The target is a DUF3006 domain-containing protein from Paenibacillaceae.

Target sequence: MSHIVEGFEGDLCILESDGKLRNVPRSQVDPKVKPGDVVEWNGTKWVPNLRETEERSRHIRALMDEVWEDEE

Starting minibinder: NDFLAGFSPKAARIIENVDRLAARPPEVNMLRGRIKEFISELDRRLRKEPGISDDEVERVKDVALRIFEFYLSLQ

Modelled complex:
Amino acid sequence: MSHIVEGFEGDLCILESDGKLRNVPRSQVDPKVKPGDVVEWNGTKWVPNLRETEERSRHIRALMDEVWEDEE
Amino acid sequence: NDFLAGFSPKAARIIENVDRLAARPPEVNMLRGRIKEFISELDRRLRKEPGISDDEVERVKDVALRIFEFYLSLQ
Repeated sequence: MSHIVEGFEGDLCILESDGKLRNVPRSQVDPKVKPGDVVEWNGTKWVPNLRETEERSRHIRALMDEVWEDEE
Repeated sequence: NDFLAGFSPKAARIIENVDRLAARPPEVNMLRGRIKEFISELDRRLRKEPGISDDEVERVKDVALRIFEFYLSLQ
């Protein structure tokens, strides 16, 4: 099940899944994880799902390219 | 167009383009649940624009957020 990192508050990582928030210990989150990343539990730590994270980022960048394009 | 009177020309154009994108139901619905990511990318790009101050970046982001909230409320 995929979770999206909403952010960090002190020693807690705030995750969102299915519109619900949950807090997990930041110590259980891979240090490379950033807000906006998609993470998965691997049995020991929350680790980034790089494929899904990149797909989401690419999608957002494509929309932003449309916003940034000057008028025809 | 009083709404955009306090923005530089580039920022005003970006806001107009955000409005056009958000006014299309498939596009605004695709961004549901992703607005924070969109705003983060907007922030990243705005801070690279010459002539746009940090204060203007924050104001553009606020306007963009309000535009998305408005169009999503219509869905």

All structures and binding outcomes here are computed predictions, not measurements.

## Trial 1: L42F/E49D

L42F/E49D is predicted to be neutral. In the binder's second helix, Phe42 packs against target Met64 and Trp68 as leucine did, while Asp49, in the following loop, keeps glutamate's hydrogen bond to Trp68. Both substitutions preserve the original chemistry, which may explain the tie. The starting design remains the incumbent, the best so far.

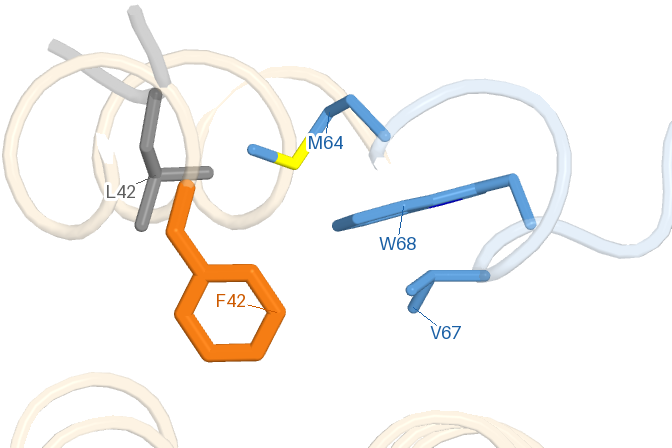
L42F beside target Met64, Val67 and Trp68, with the old side chain gray, the new one orange and target residues blue. Only one of the repeated predictions is pictured each time, with dashes for its possible hydrogen bonds; a bond that most other predictions lack is treated as absent in the text.

## Trial 2: L21K/R24G

L21K/R24G ranks lower and is dropped. In the incumbent, first-helix Leu21 rests on target Leu63, and loop residue Arg24 forms a salt bridge with target Glu66. The variant cannot be placed reliably. Putting a charge at a hydrophobic contact and deleting an ion pair could each be responsible.

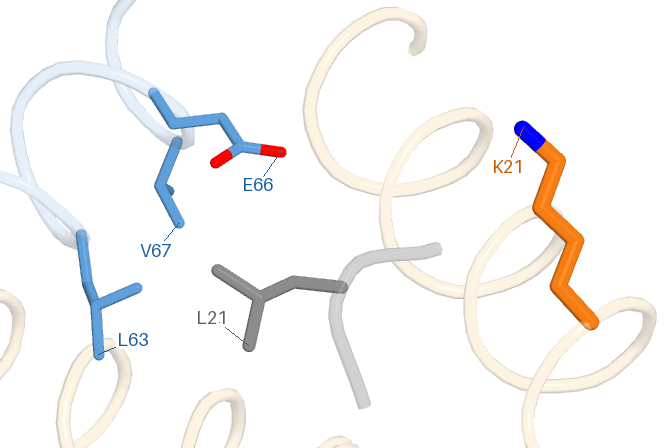
L21K near target Leu63, Glu66 and Val67, with the variant overlaid on the earlier pose.

## Trial 3: G33T/E37S

With G33T/E37S, the modelled interaction gets stronger. Both positions lie in the second helix. Gly33 had no stable contact, whereas threonine packs against target Ile4 and Glu16 and hydrogen-bonds to the latter. Ser37 gives up glutamate's salt bridge to target Arg56 and only grazes Gly36 and Ile60. The new contacts with the target's strands plausibly outweigh that loss, though neither substitution is tested alone. This variant becomes the incumbent.

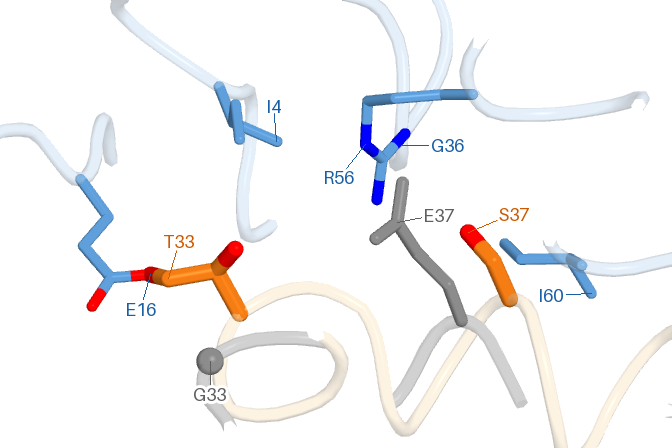
G33T/E37S with target Ile4, Glu16, Gly36, Arg56 and Ile60.

## Trial 4: E41R/E49Q

E41R/E49Q is predicted to be strongly deleterious and is discarded. Binder Glu41 lay against target Ile60 and Met64, and Glu49 hydrogen-bonded to Trp68; the variant has no dependable binding mode. Arginine might be repelled by nearby target Arg61, but the glutamine could also contribute.

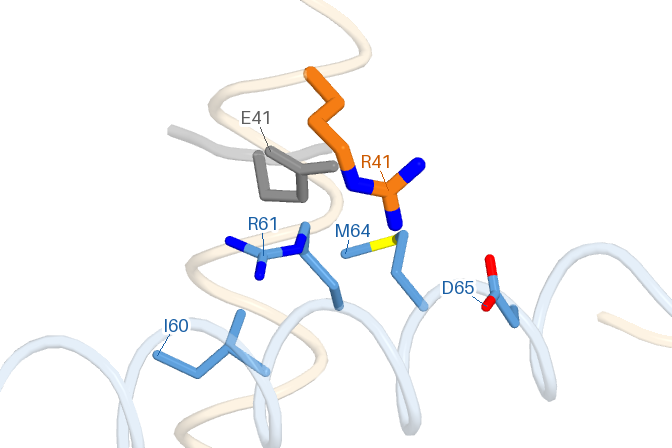
E41R near target Ile60, Arg61, Met64 and Asp65, with the variant overlaid on the earlier pose.

## Trial 5: E41I

E41I gives a poorer predicted binder, so glutamate stays. Isoleucine touches the same target residues, Ile60 and Met64, while binder Met30 loses contact with target Leu63. Hydrophobic neighbours do not guarantee that a hydrophobic substitution helps: glutamate may already pack adequately through its methylene groups while offering a useful charge.

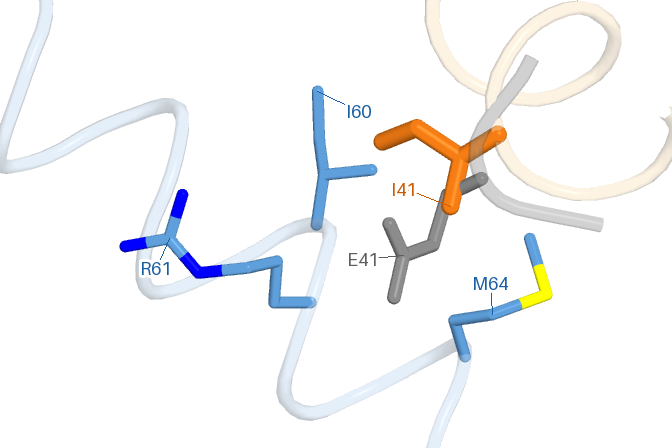
E41I beside target Ile60, Arg61 and Met64.

## Trial 6: R45Y

R45Y is predicted to destabilize the complex severely, and the incumbent stands. From the second helix, Arg45 lays its chain against target Met64 and Trp68 and forms a salt bridge with Asp65. With tyrosine, the binder's placement becomes uncertain. A rigid, uncharged ring probably cannot combine these two roles.

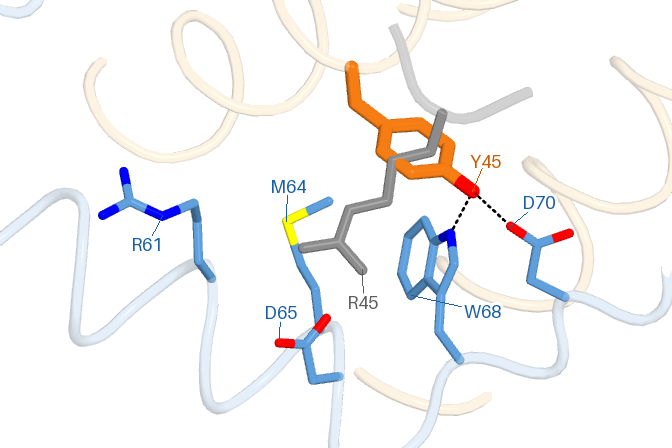
R45Y among target Arg61, Met64, Asp65, Trp68 and Asp70.

## Trial 7: K36N/L42N

K36N/L42N ranks far lower and is set aside. The incumbent's Lys36, in the second helix, binds target Glu6 through a salt bridge and a hydrogen bond to its backbone, while Leu42 covers Met64 and Trp68. No trustworthy complex emerges for the variant. Asparagine supplies neither lysine's charge nor leucine's nonpolar surface, so either loss could matter.

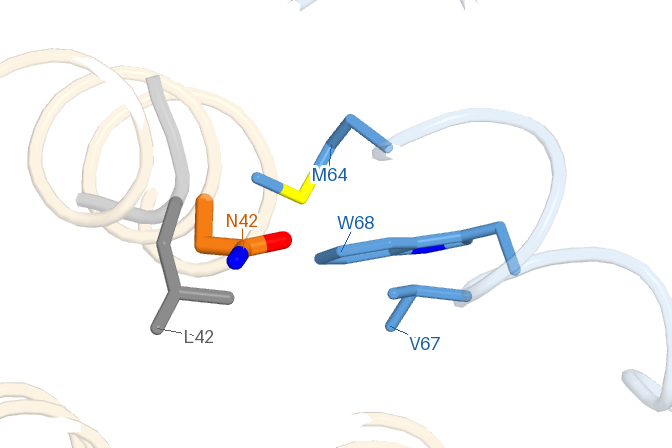
L42N near target Met64, Val67 and Trp68, with the variant overlaid on the earlier pose.

## Trial 8: L31S

L31S is predicted to be highly beneficial and becomes the incumbent. In the loop before the second helix, Leu31 packed against target Leu63; serine instead hydrogen-bonds to Glu16.

The neighbourhood changes too. Binder Arg32 gains a backbone hydrogen bond to target Glu16 and packs against target Leu21, and Thr33 gains a backbone hydrogen bond to target Arg56. Binder Met30 leaves Leu63, and Arg34 no longer sits close to the like-charged Arg56. The small polar residue seems to let this segment settle against the target's strands.

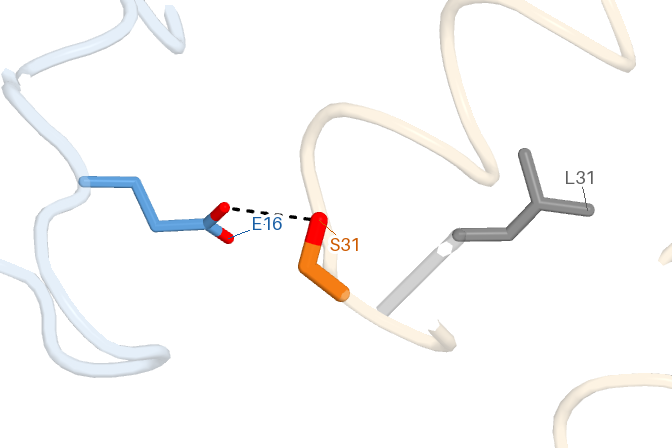
L31S and target Glu16, with the old binder overlaid on the new pose.

## Trial 9: R13H/K36L

The modelled interaction weakens with R13H/K36L, which is not kept. First-helix Arg13 packed against target Asp70 and Glu71 and hydrogen-bonded to the Glu71 backbone; histidine bonds only to the Glu69 backbone. Leu36 scarcely reaches target Glu6. Binder Arg32 also loses target Leu21, and Thr33 its backbone bond to Glu16. Both substitutions remove positive charge beside acidic residues, a likely cost.

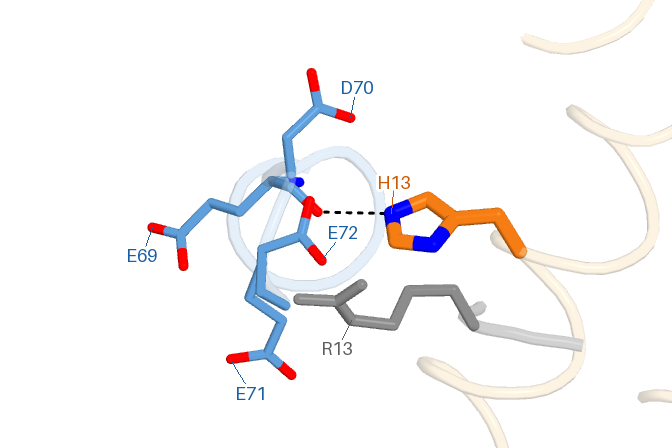
R13H beside target Glu69, Asp70, Glu71 and Glu72.

## Trial 10: K36L

K36L alone also ranks lower, leaving the incumbent in place. Lysine's salt bridge, hydrogen bond and packing with target Glu6 dwindle to a glancing touch, and binder Arg32 again loses target Leu21. This suggests that position 36 needs a long, positively charged side chain. K36L could account for the previous setback, so the effect of R13H remains unresolved.

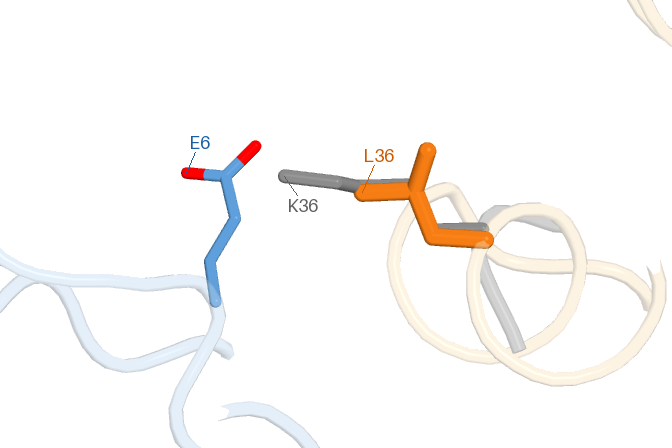
L36 replacing lysine (K36L) beside target Glu6.

## Trial 11: L42E

L42E yields a much poorer predicted binder and is rejected. Leucine's packing against target Met64 and Trp68 gives way to an ill-defined complex. Burying a carboxylate against these nonpolar surfaces would mean stripping away its water with little compensation.

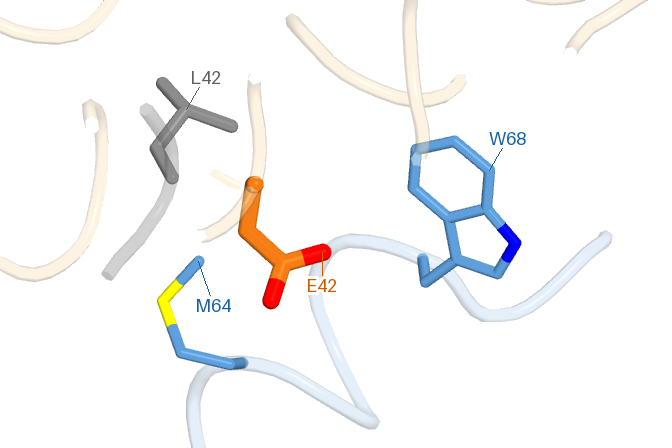
L42E beside target Met64 and Trp68.

## Trial 12: L42H

Predicted binding is also much weaker with L42H, so Leu42 stays. The model finds no convincing arrangement to replace leucine's contacts with target Met64 and Trp68. Phenylalanine was tolerated alongside E49D, so histidine's polarity is a likelier problem than its ring, consistent with the asparagine and glutamate variants.

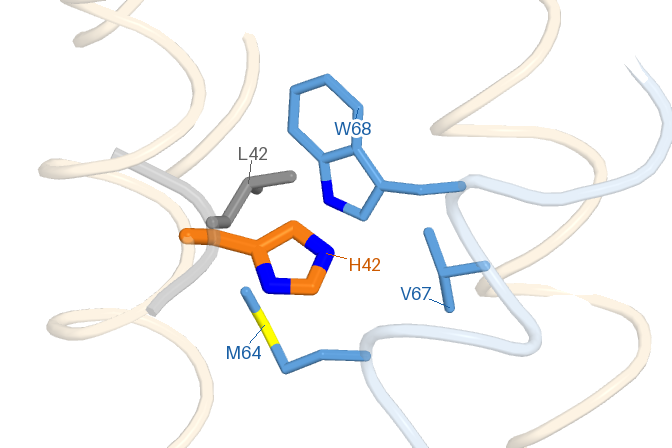
L42H beside target Met64, Val67 and Trp68.

## Trial 13: L46V

L46V is predicted to destabilize the complex greatly and is not carried forward. Valine, late in the second helix, still packs against target Trp68, although binder Lys36 loses its hydrogen bond to the Glu6 backbone. The contacts hardly explain so large an effect. Valine's shorter reach and lower helix propensity are possible causes.

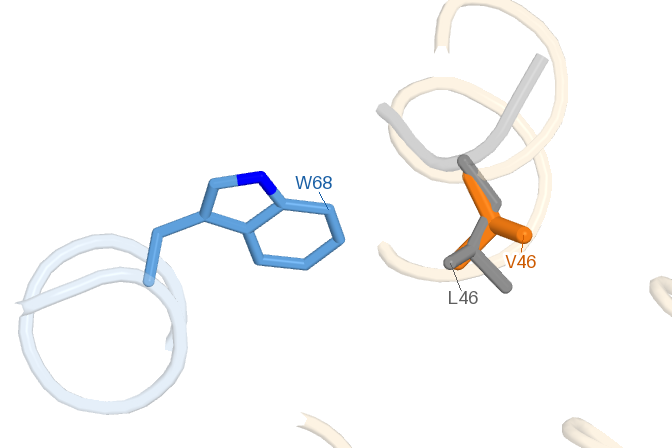
L46V against target Trp68.

## Trial 14: N17L

N17L is predicted to be deleterious, and the incumbent is unchanged. First-helix Asn17 both packs against target Val67 and hydrogen-bonds to its backbone. Leucine keeps only the packing, and binder Leu21 also comes to touch Val67. The added nonpolar contact apparently does not repay the lost hydrogen bond.

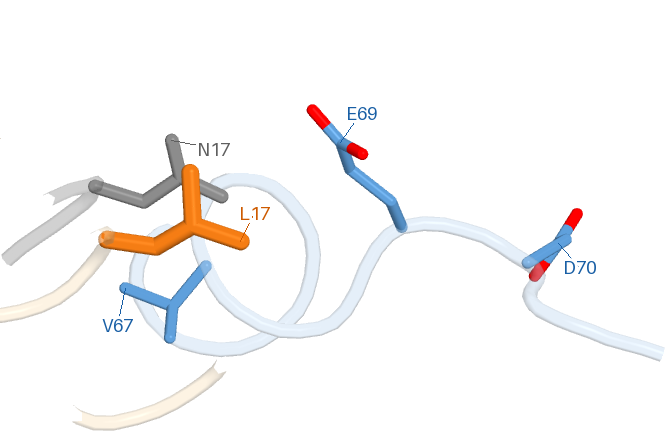
N17L near target Val67, Glu69 and Asp70.

## Trial 15: F38L

F38L ranks far higher and takes over as the incumbent. In the second helix, Phe38 contacted target Leu63, Met64 and Val67; leucine contacts Ile60, Leu63 and Met64. Binder Leu21 picks up Val67, and Arg45 gains packing against Asp65 and a hydrogen bond to the Arg61 backbone, while Glu41 loses Ile60. The smaller side chain may let the binder fit more snugly around the target's helix.

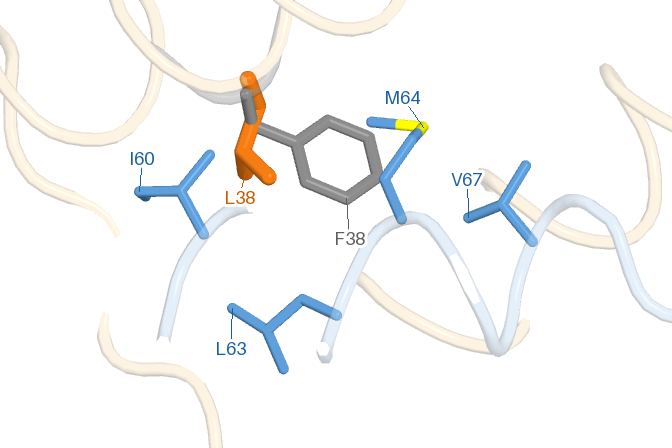
F38L among target Ile60, Leu63, Met64 and Val67.

## Trial 16: I14M/R20E

I14M/R20E is a poorer predicted binder and is not adopted. In the first helix, Met14 keeps isoleucine's contact with target Trp68 and adds Val67. Glu20 loses arginine's salt bridge to target Glu72 and finds no lasting partner, and binder Arg45 stops packing against Asp65. Charge reversal beside the acidic tail is a plausible cause, but methionine's share is unknown.

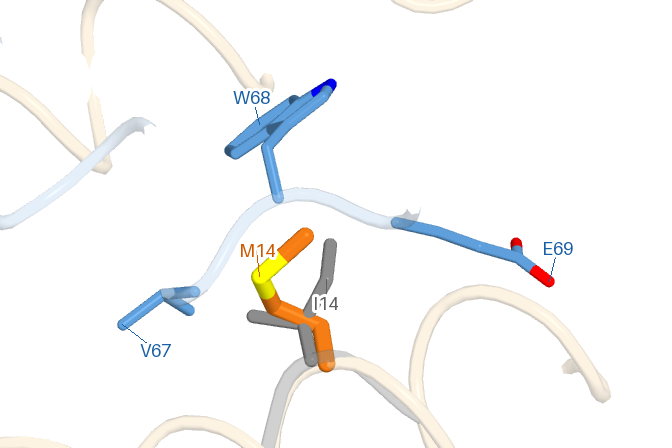
I14M beside target Val67, Trp68 and Glu69.

## What this target wants from a binder

The best design carries L31S/G33T/E37S/F38L. It ranks far above the starting design, with a confidently modelled interface.

Final sequence: NDFLAGFSPKAARIIENVDRLAARPPEVNMSRTRIKSLISELDRRLRKEPGISDDEVERVKDVALRIFEFYLSLQ

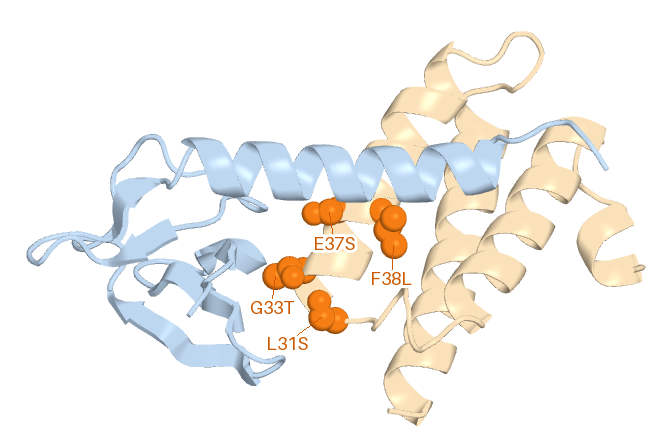
The final complex, with the target pale blue, the binder pale orange and side chains that differ from the start as orange spheres.

The predictions favor nonpolar coverage of target Ile60, Leu63, Met64, Val67 and Trp68, supplied by binder Ile14, Val18, Leu21, Leu38, Leu42 and Leu46. Fit appears to matter more than bulk: leucine outranks phenylalanine at 38 and valine at 46.

Beside the target's strands, they favor small hydroxyl-bearing residues, with Ser31 and Thr33 hydrogen-bonding to Glu16. Thr33 arrives together with Ser37, which in the final model hydrogen-bonds to target Arg56.

Around the edges, the preferred design pairs positive side chains with target acids: Lys36 with Glu6, Arg45 with Asp65, Arg13 with Asp70, Arg20 with Glu72 and Arg24 with Glu66. Only the first two are supported by single substitutions. It also retains Asn17 for the Val67 backbone, Glu41 against Met64 and an acidic residue at 49 for Trp68.

The predictions argue against polar or charged residues at 42, shortening Leu46, and trading the polar side chains at 17, 36, 41 or 45 for more hydrophobic ones.